# Side-chain requirements of a minibinder against 3-dehydroquinate dehydratase

The target is 3-dehydroquinate dehydratase from Rhizobium johnstonii, modelled with this sequence: MTQTIFVLNGPNLNMLGKREPGIYGGKTLKDIEADCKAAGRELGLDIDFRQSNHEGTLVDWFHEADEKAVGVAINAGAYTHTSVALHDAIRAISIPVVELHISNVHAREEFRHKSMIAPACKGVICGFGPHSYILALHALKNITA

The starting design is an 80-residue minibinder: GNMEELERQTRKIALKFVELHKNEKFILQPEFESENYSTASMDIEVDGEEFEVHYDLDFQTVDDAIEELKENLEELRRKR

The two are predicted to dock like this:
Amino acid sequence: MTQTIFVLNGPNLNMLGKREPGIYGGKTLKDIEADCKAAGRELGLDIDFRQSNHEGTLVDWFHEADEKAVGVAINAGAYTHTSVALHDAIRAISIPVVELHISNVHAREEFRHKSMIAPACKGVICGFGPHSYILALHALKNITA
Amino acid sequence: GNMEELERQTRKIALKFVELHKNEKFILQPEFESENYSTASMDIEVDGEEFEVHYDLDFQTVDDAIEELKENLEELRRKR
Repeated sequence: MTQTIFVLNGPNLNMLGKREPGIYGGKTLKDIEADCKAAGRELGLDIDFRQSNHEGTLVDWFHEADEKAVGVAINAGAYTHTSVALHDAIRAISIPVVELHISNVHAREEFRHKSMIAPACKGVICGFGPHSYILALHALKNITA
Repeated sequence: GNMEELERQTRKIALKFVELHKNEKFILQPEFESENYSTASMDIEVDGEEFEVHYDLDFQTVDDAIEELKENLEELRRKR
């Protein structure tokens, strides 16, 4: 049976690429979903890819992933910096969670001191652009093998 | 361009870290030198211990950087 990874996306990520088409290829979140599913096929993983602006929905999805998946990759958007609720949801479930960010190289210092959810996660991957998602899937494959 | 190539090679190093990582808590991020487009560093933390792996597109192969990565991981794990 194929193992499932949830890929969860927080607020405003549905707007990715819509304001500056063409820069770095201008990937949208739908393009990233396609890339994740392609990587999933190569890794033997089923990818359940979701986005919400709503903190409570993301919490519910962590709970759902605990029942249906073997791991979660999360780009929490701005909730990265503020959400005790997501931190607590991640600590409450039994499957590994890898935090990721698209962020350019200028975000490194901000990340280290400002992620509310990183302490609950198995790992953090940031700064590789959209490829941060792919690296997170490889990390989860390795962790869950 | 040169920045695209640097990013592409740096992704290979990052993938190798992900493949070599054990059940440790990790942080992984690159830093690209914007002014010369030939150098990057990979900032890595494993269970709270930090190290860097440097890559210079003009003077190194990816395998050189991967060897540096392996040496740092072995040293970190030996102390555990």

The site combines a strand edge with a neighbouring helix. The binder's first strand pairs with the target backbone at K122, V124 and C126, while its first helix lies against target F128 and the helical face from H131 to N142. Its second and third strands reach target R108 and R112. Throughout, positions up to 80 refer to the binder and higher ones to the target.

All structures and binding outcomes here are computed, and none has been tested by experiment. Each mutant is built on and compared with the parent sequence, meaning the best design at that point.

## The edges of the interface

The mutant R11E+N23L+E50K shows a large loss in predicted binding relative to the parent sequence. E50, on the third strand, forms a salt bridge with target R112 that lysine cannot make, and binder M42 also loses contact with F128. Position 11 still meets H131, and position 23 keeps its backbone hydrogen bond to K122. The broken bridge may contribute, but the loss cannot be assigned to one replacement.

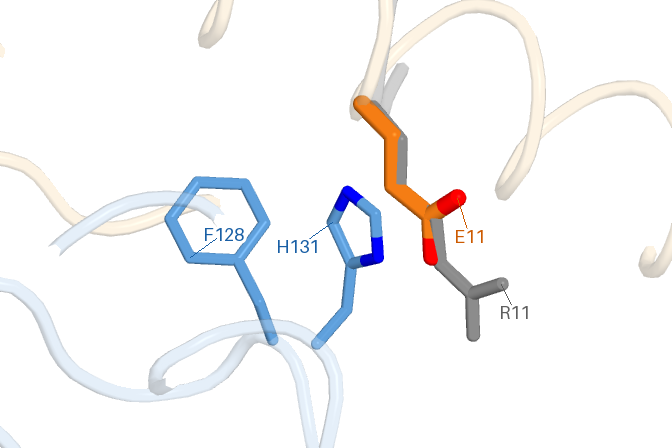
R11E is shown beside target F128 and H131, with the old side chain gray, the new one orange and target residues blue. Each close-up shows one of several predicted models, with close polar atoms joined by dashes; a bond that most other predictions lack is treated as absent in the text.

For L15A+F32I+D43T, the prediction is much weaker binding. Helix residue L15 rests against target L135 and H138, whereas alanine only grazes L135. On the second strand, T43 gives up the contact that D43 makes with R108. Loop position 32 has no stable partner in either form. Reduced coverage of the target helix and of R108 plausibly outweighs a new contact between binder T10 and F128.

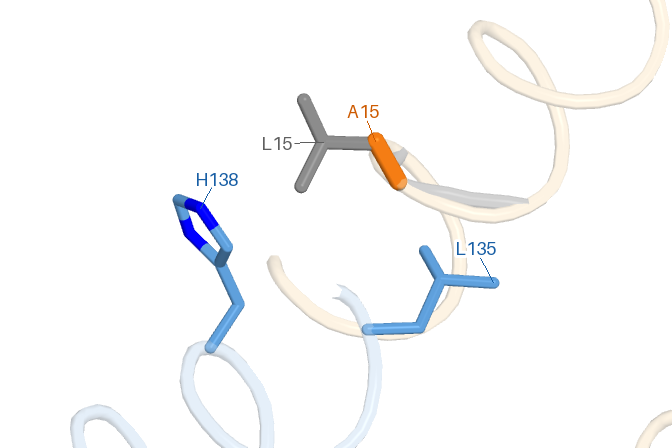
L15A is shown with target L135 and H138.

## The strand pairing and the adjacent helix

With V18I+Q29E+D43Y, the computed verdict on binding is favorable. The larger I18 adds target L135 to its contacts with H138 and A139. E29, on the first strand, leaves R108 and hydrogen-bonds to N104 and the backbone of V105, H106 and A107, as suits a carboxylate facing loop amides. Y43 lies against R108, as the aspartate does. Their individual shares are unresolved, and all three replacements enter the parent sequence.

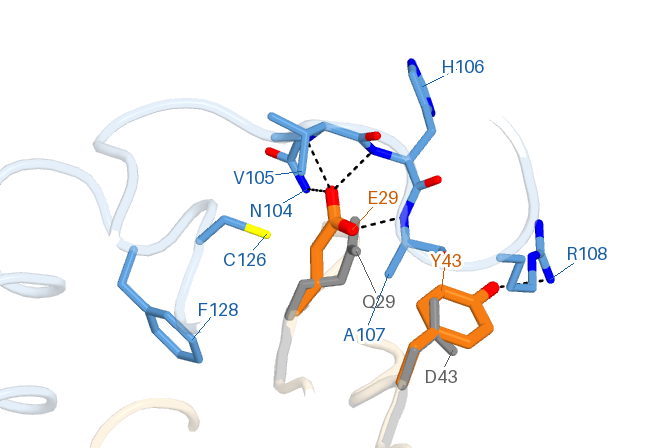
Q29E+D43Y is shown with target N104 through R108, C126 and F128.

With R11N+I27L+E29N applied, binding is predicted to be maintained, and the parent sequence stays unchanged. N11 still meets target H131. L27 keeps V124 but loses A107 and F111, while N29 retains only C126. The backbone bond from binder N23 to K122 also disappears. The hydrogen bonds of E29 therefore seem less important than their appearance suggests.

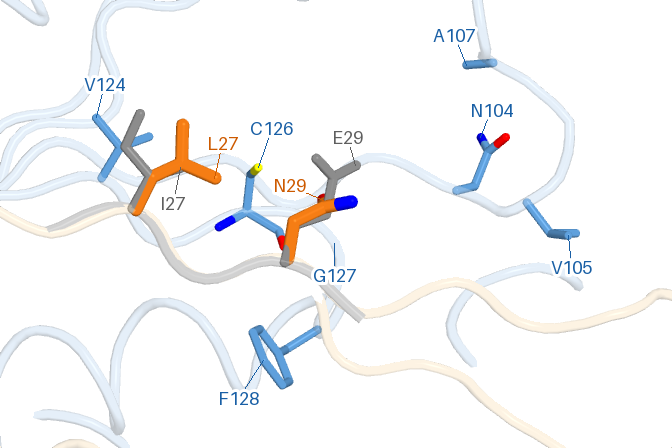
I27L+E29N is shown near target N104, A107, V124 and C126.

If R11S+I18H+E45Y is introduced, binding is expected to weaken sharply. In the parent sequence, R11 meets target H131, I18 sits against the target helix and E45 forms a salt bridge with R112. The mutant cannot be placed reliably, so its contacts are unknown. A polar ring may fit poorly between L135 and A139, and tyrosine lacks the charge for the bridge.

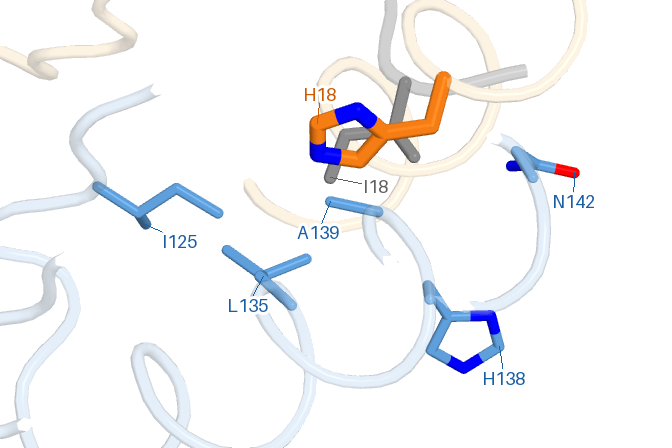
I18H is shown with target I125, L135, H138, A139 and N142.

Modelled binding of A14M+L28F+Y43L falls far below that of the parent sequence, and no dependable bound arrangement emerges. A14 normally lies against target F128 and L135, L28 pairs with the target strand beside F128, and Y43 covers R108. Enlarging both residues near F128 could crowd the interface, although the missing tyrosine may also matter.

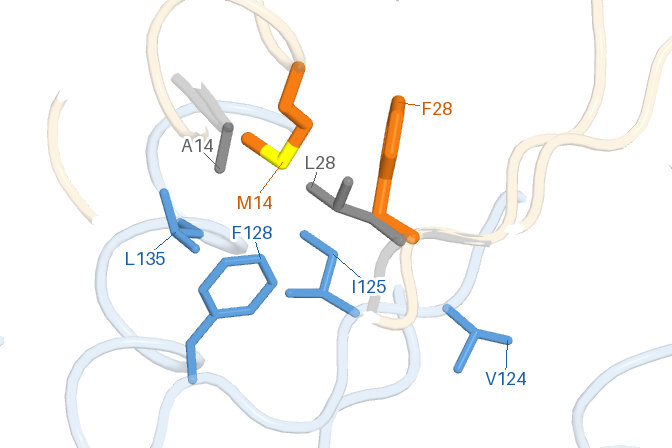
A14M+L28F is shown with target V124, I125, F128 and L135.

For R11F+L28V+E29V, the prediction is essentially unchanged binding, and the mutant is not carried forward. F11 extends beyond target H131 to I134 and L135. V28 preserves the backbone pairing and the F128 contact, while V29 exchanges the loop hydrogen bonds for contact with R108. Elsewhere, F26 gains V98, I18 loses L135 and M42 loses F128. Valine suits a strand, and the gains and losses may simply balance.

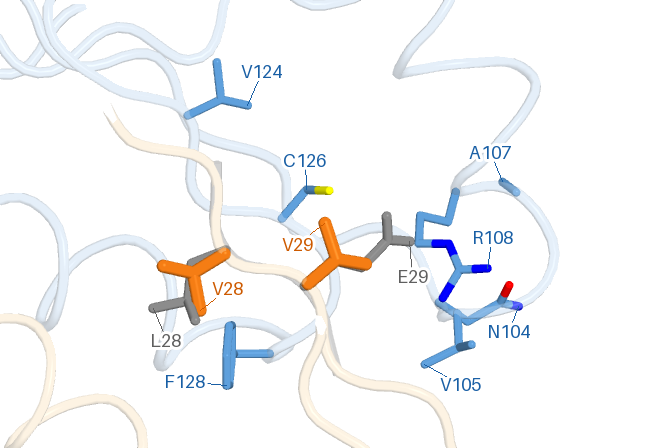
L28V+E29V is shown near target N104, R108, V124, C126 and F128.

With R11L+H21D+P30L, the computed verdict on binding is strongly unfavorable. The original residues meet target H131 (R11), N142 (H21), and N104, G127 and F128 (P30). The mutant's placement is too uncertain to show what replaces these contacts. Leucine may be too bulky at position 30, but an effect of the new charge in the loop cannot be excluded.

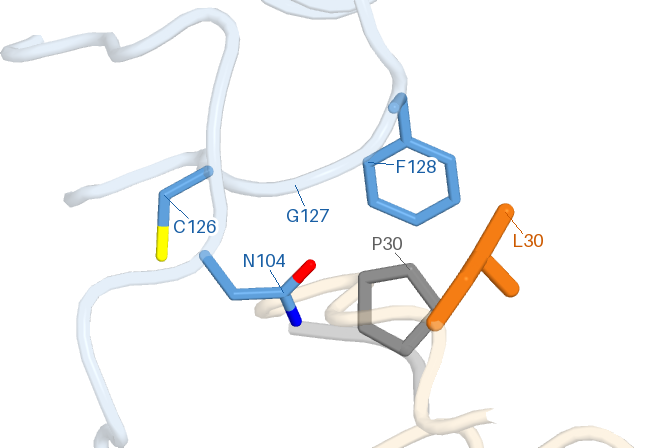
P30L, overlaid on the parent's pose, is shown with target N104, C126, G127 and F128.

## The first helix, its loop and the first strand

With R11F+K12L+N23G applied, predicted binding holds level, so the parent sequence is retained. F11 again adds target I134 and L135, while position 12 has no lasting contact as either lysine or leucine. G23 loses the backbone bond to K122 and only brushes that residue. Once more, extra hydrophobic contact at position 11 comes without a net gain.

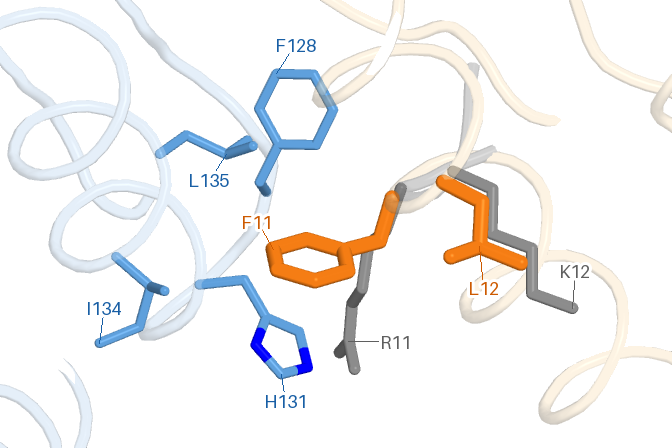
R11F+K12L is shown with target F128, H131, I134 and L135.

If R11M+I27L+E29D is introduced, binding is expected to weaken. M11 adds target L135, and L27 loses A107. The shorter D29 keeps N104 and C126 but no longer reaches the loop backbone. Binder H21 loses its bond to N142, while E50 gains a salt bridge with R108. Because I27L and loss of the loop bonds both occur in neutral mutants, the contacts do not clearly explain this decline.

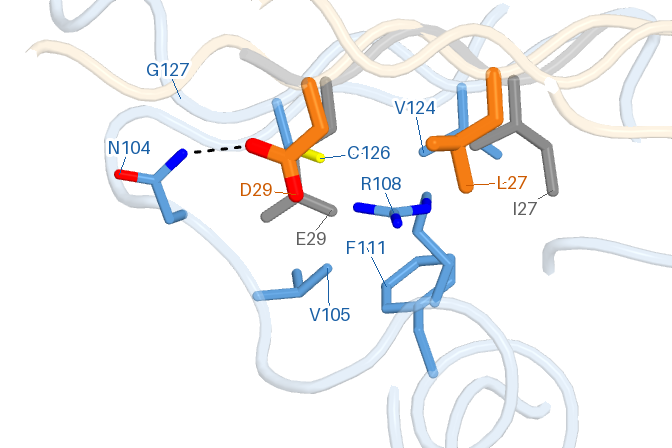
I27L+E29D is shown near target N104, R108, F111, V124 and C126.

The mutant E7K+H21G+P30G shows a gain in predicted binding and becomes the parent sequence. Helix position 7 has no stable target contact before or after, and G21 preserves the backbone bond to N142. G30 trades proline's contacts with N104, G127 and F128 for a backbone hydrogen bond with C126. Glycine has the amide hydrogen that proline lacks, so longer strand pairing is a plausible, though not isolated, cause. Binder F32 also gains F128, while E29 loses its bonds to N104 and V105.

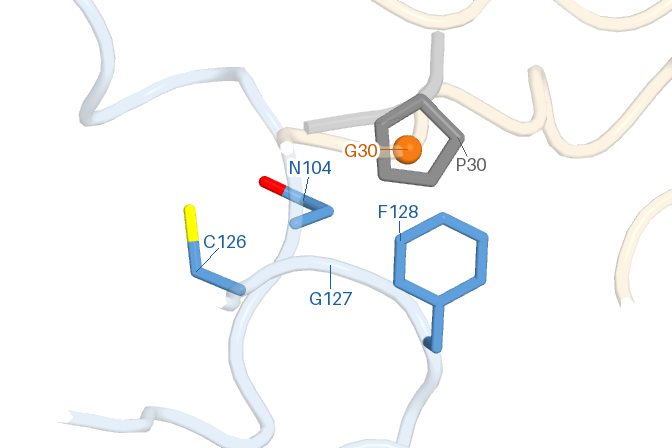
P30G is shown with target N104, C126, G127 and F128.

## The hydrophobic centre and the charged flank

For I18R+E31D+E50N, the prediction is greatly reduced binding. R18 abandons the isoleucine's seat on target L135, H138 and A139 and touches only N142. N50 loses the salt bridges to R108 and R112, while position 31, previously free, just grazes G127. The binder shifts, and despite some new contacts, R11 and A14 lose their partners. A long, charged side chain probably suits the surface beneath position 18 poorly.

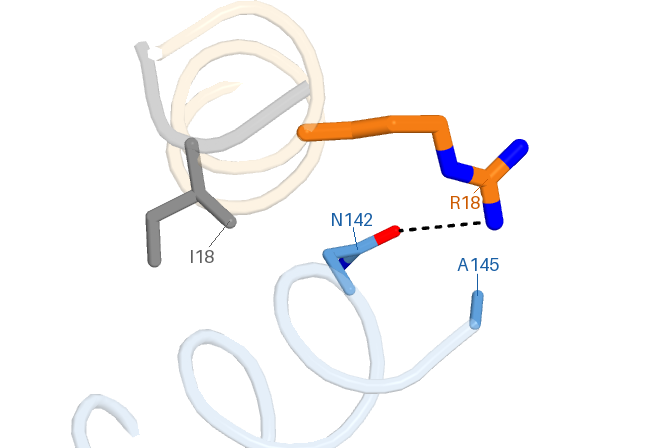
I18R is shown near target N142 and A145, with the parent binder overlaid on the mutant's pose.

With R11Q+F26Y+L28Y, the computed verdict on binding is strongly unfavorable, and no trustworthy complex is obtained. Both F26 and L28 pair with the target strand, with F26 nestled against I125 and A139 and L28 against I125 and F128. Tyrosines would bring hydroxyl groups and extra bulk into this largely nonpolar region. They seem likelier causes than Q11, since the position facing H131 accepts varied residues.

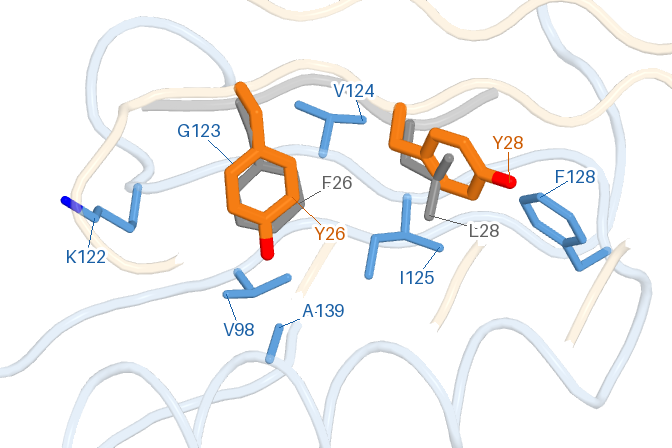
F26Y+L28Y is shown with target V98, K122 through I125, F128 and A139.

With R11W+F32Y+E50R applied, binding is predicted to stay about the same, and the parent sequence stands. W11 adds target F128 to H131, whereas Y32 keeps only a glancing contact with F128 and G127. Binder G30 gains a backbone bond to N104. R50 loses the bridges to R108 and R112, which suggests that they are dispensable or are compensated here.

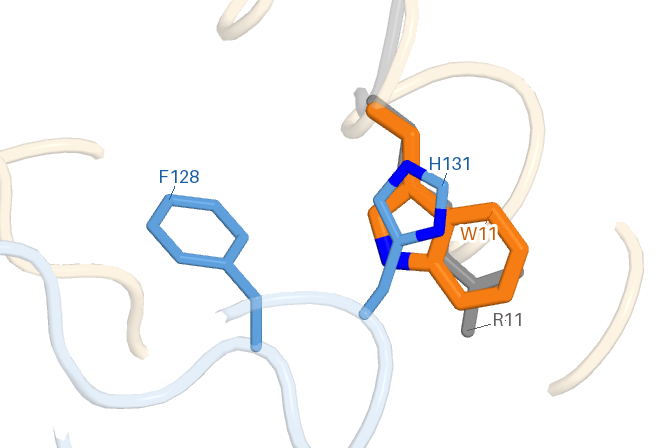
R11W is shown with target F128 and H131.

If I18V+L28V+G30D is introduced, binding is expected to weaken greatly. V18 loses target L135 and H138, while V28 keeps the leucine's contacts. D30 retains the C126 bond and adds N104, G127 and F128. The binder loop rearranges, with G21 and N23 releasing N142 and K122 as binder K22 takes them up. Poorer helix contact may contribute, as may a charge placed beside F128.

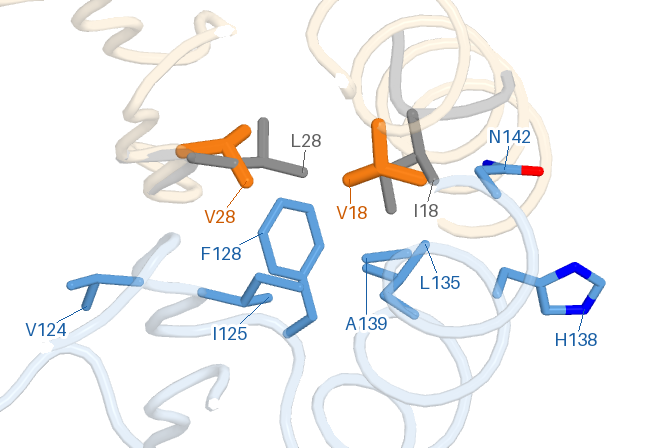
I18V+L28V is shown near target I125, F128, L135, H138, A139 and N142.

The mutant F26I+F32H+E45D shows a large loss in modelled binding. I26 keeps the backbone bond to target V124 but loses the contacts with K122, G123, I125 and A139. H32 leaves F128, and the shorter D45 no longer reaches R112. Binder I18 and G21 also lose their bonds to N142. Removing the ring at position 26 plausibly loosens the centre, although all three replacements shed contacts.

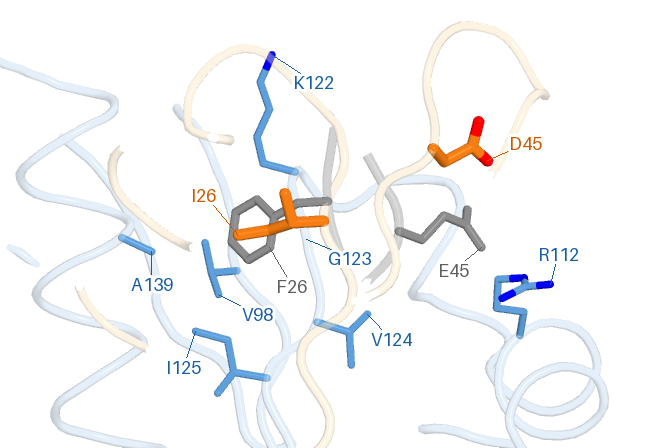
F26I+E45D is shown with target V98, R112, K122 through I125 and A139.

For I18H+E31L+M42W, the prediction is much weaker binding, with no reliable placement of the mutant. In the parent sequence, I18 lies on the target helix, E31 has no stable partner and M42 meets F128. Histidine at position 18 again accompanies a large loss, consistent with a preference for an aliphatic residue, but tryptophan could also crowd F128.

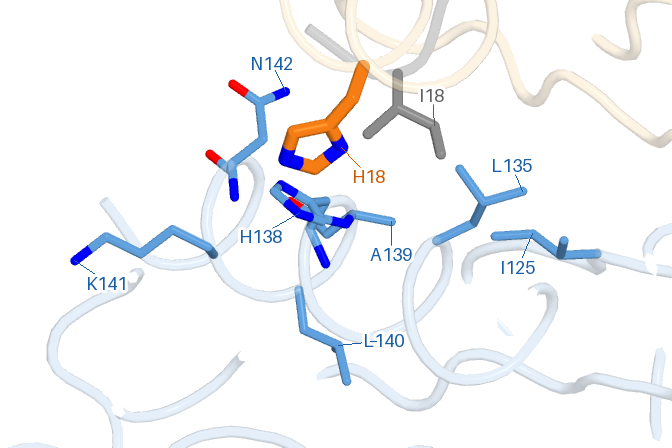
I18H, overlaid on the parent's pose, is shown with target I125, L135 and H138 through N142.

## What the target asks of a binder

The best design carries V18I+Q29E+D43Y and E7K+H21G+P30G. Its interface is modelled with confidence, and its predicted binding is far better than that of the starting design.

Its sequence is: GNMEELKRQTRKIALKFIELGKNEKFILEGEFESENYSTASMYIEVDGEEFEVHYDLDFQTVDDAIEELKENLEELRRKR

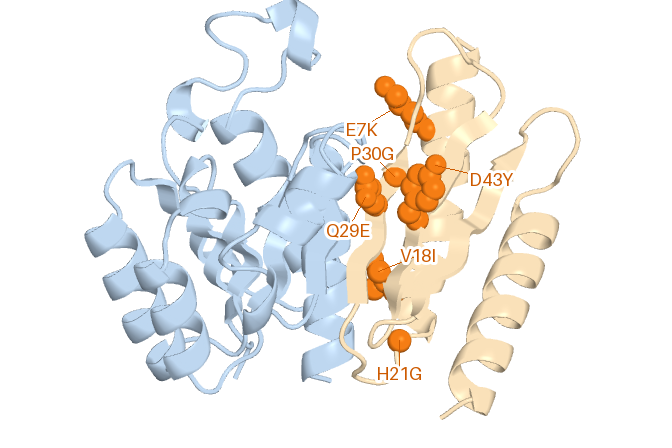
The final complex is shown with the target pale blue, the binder pale orange and side chains that differ from the start as orange spheres.

The predictions favor a binder that extends the target's sheet and covers the adjacent nonpolar surface, although each positional preference is inferred from grouped replacements. Binder positions 26, 28 and 30 carry the backbone pairing with target K122, V124 and C126. They fare best with phenylalanine at 26, a modest aliphatic residue such as leucine at 28, and glycine at 30. On the helix, the favored set is a small A14, a leucine at 15 and an isoleucine at 18 spanning target L135, H138 and A139. On the flank, Y43 against R108 and a glutamate at 45 long enough to reach R112 accompany the better designs.

Positions 11 and 29 accept varied side chains, and the salt bridges of E50 can be lost in at least one setting. The changes to avoid are polar or charged residues at 18, loss or hydroxylation of the ring at 26, and added bulk or charge around target F128 at positions 14, 28, 30 and 42.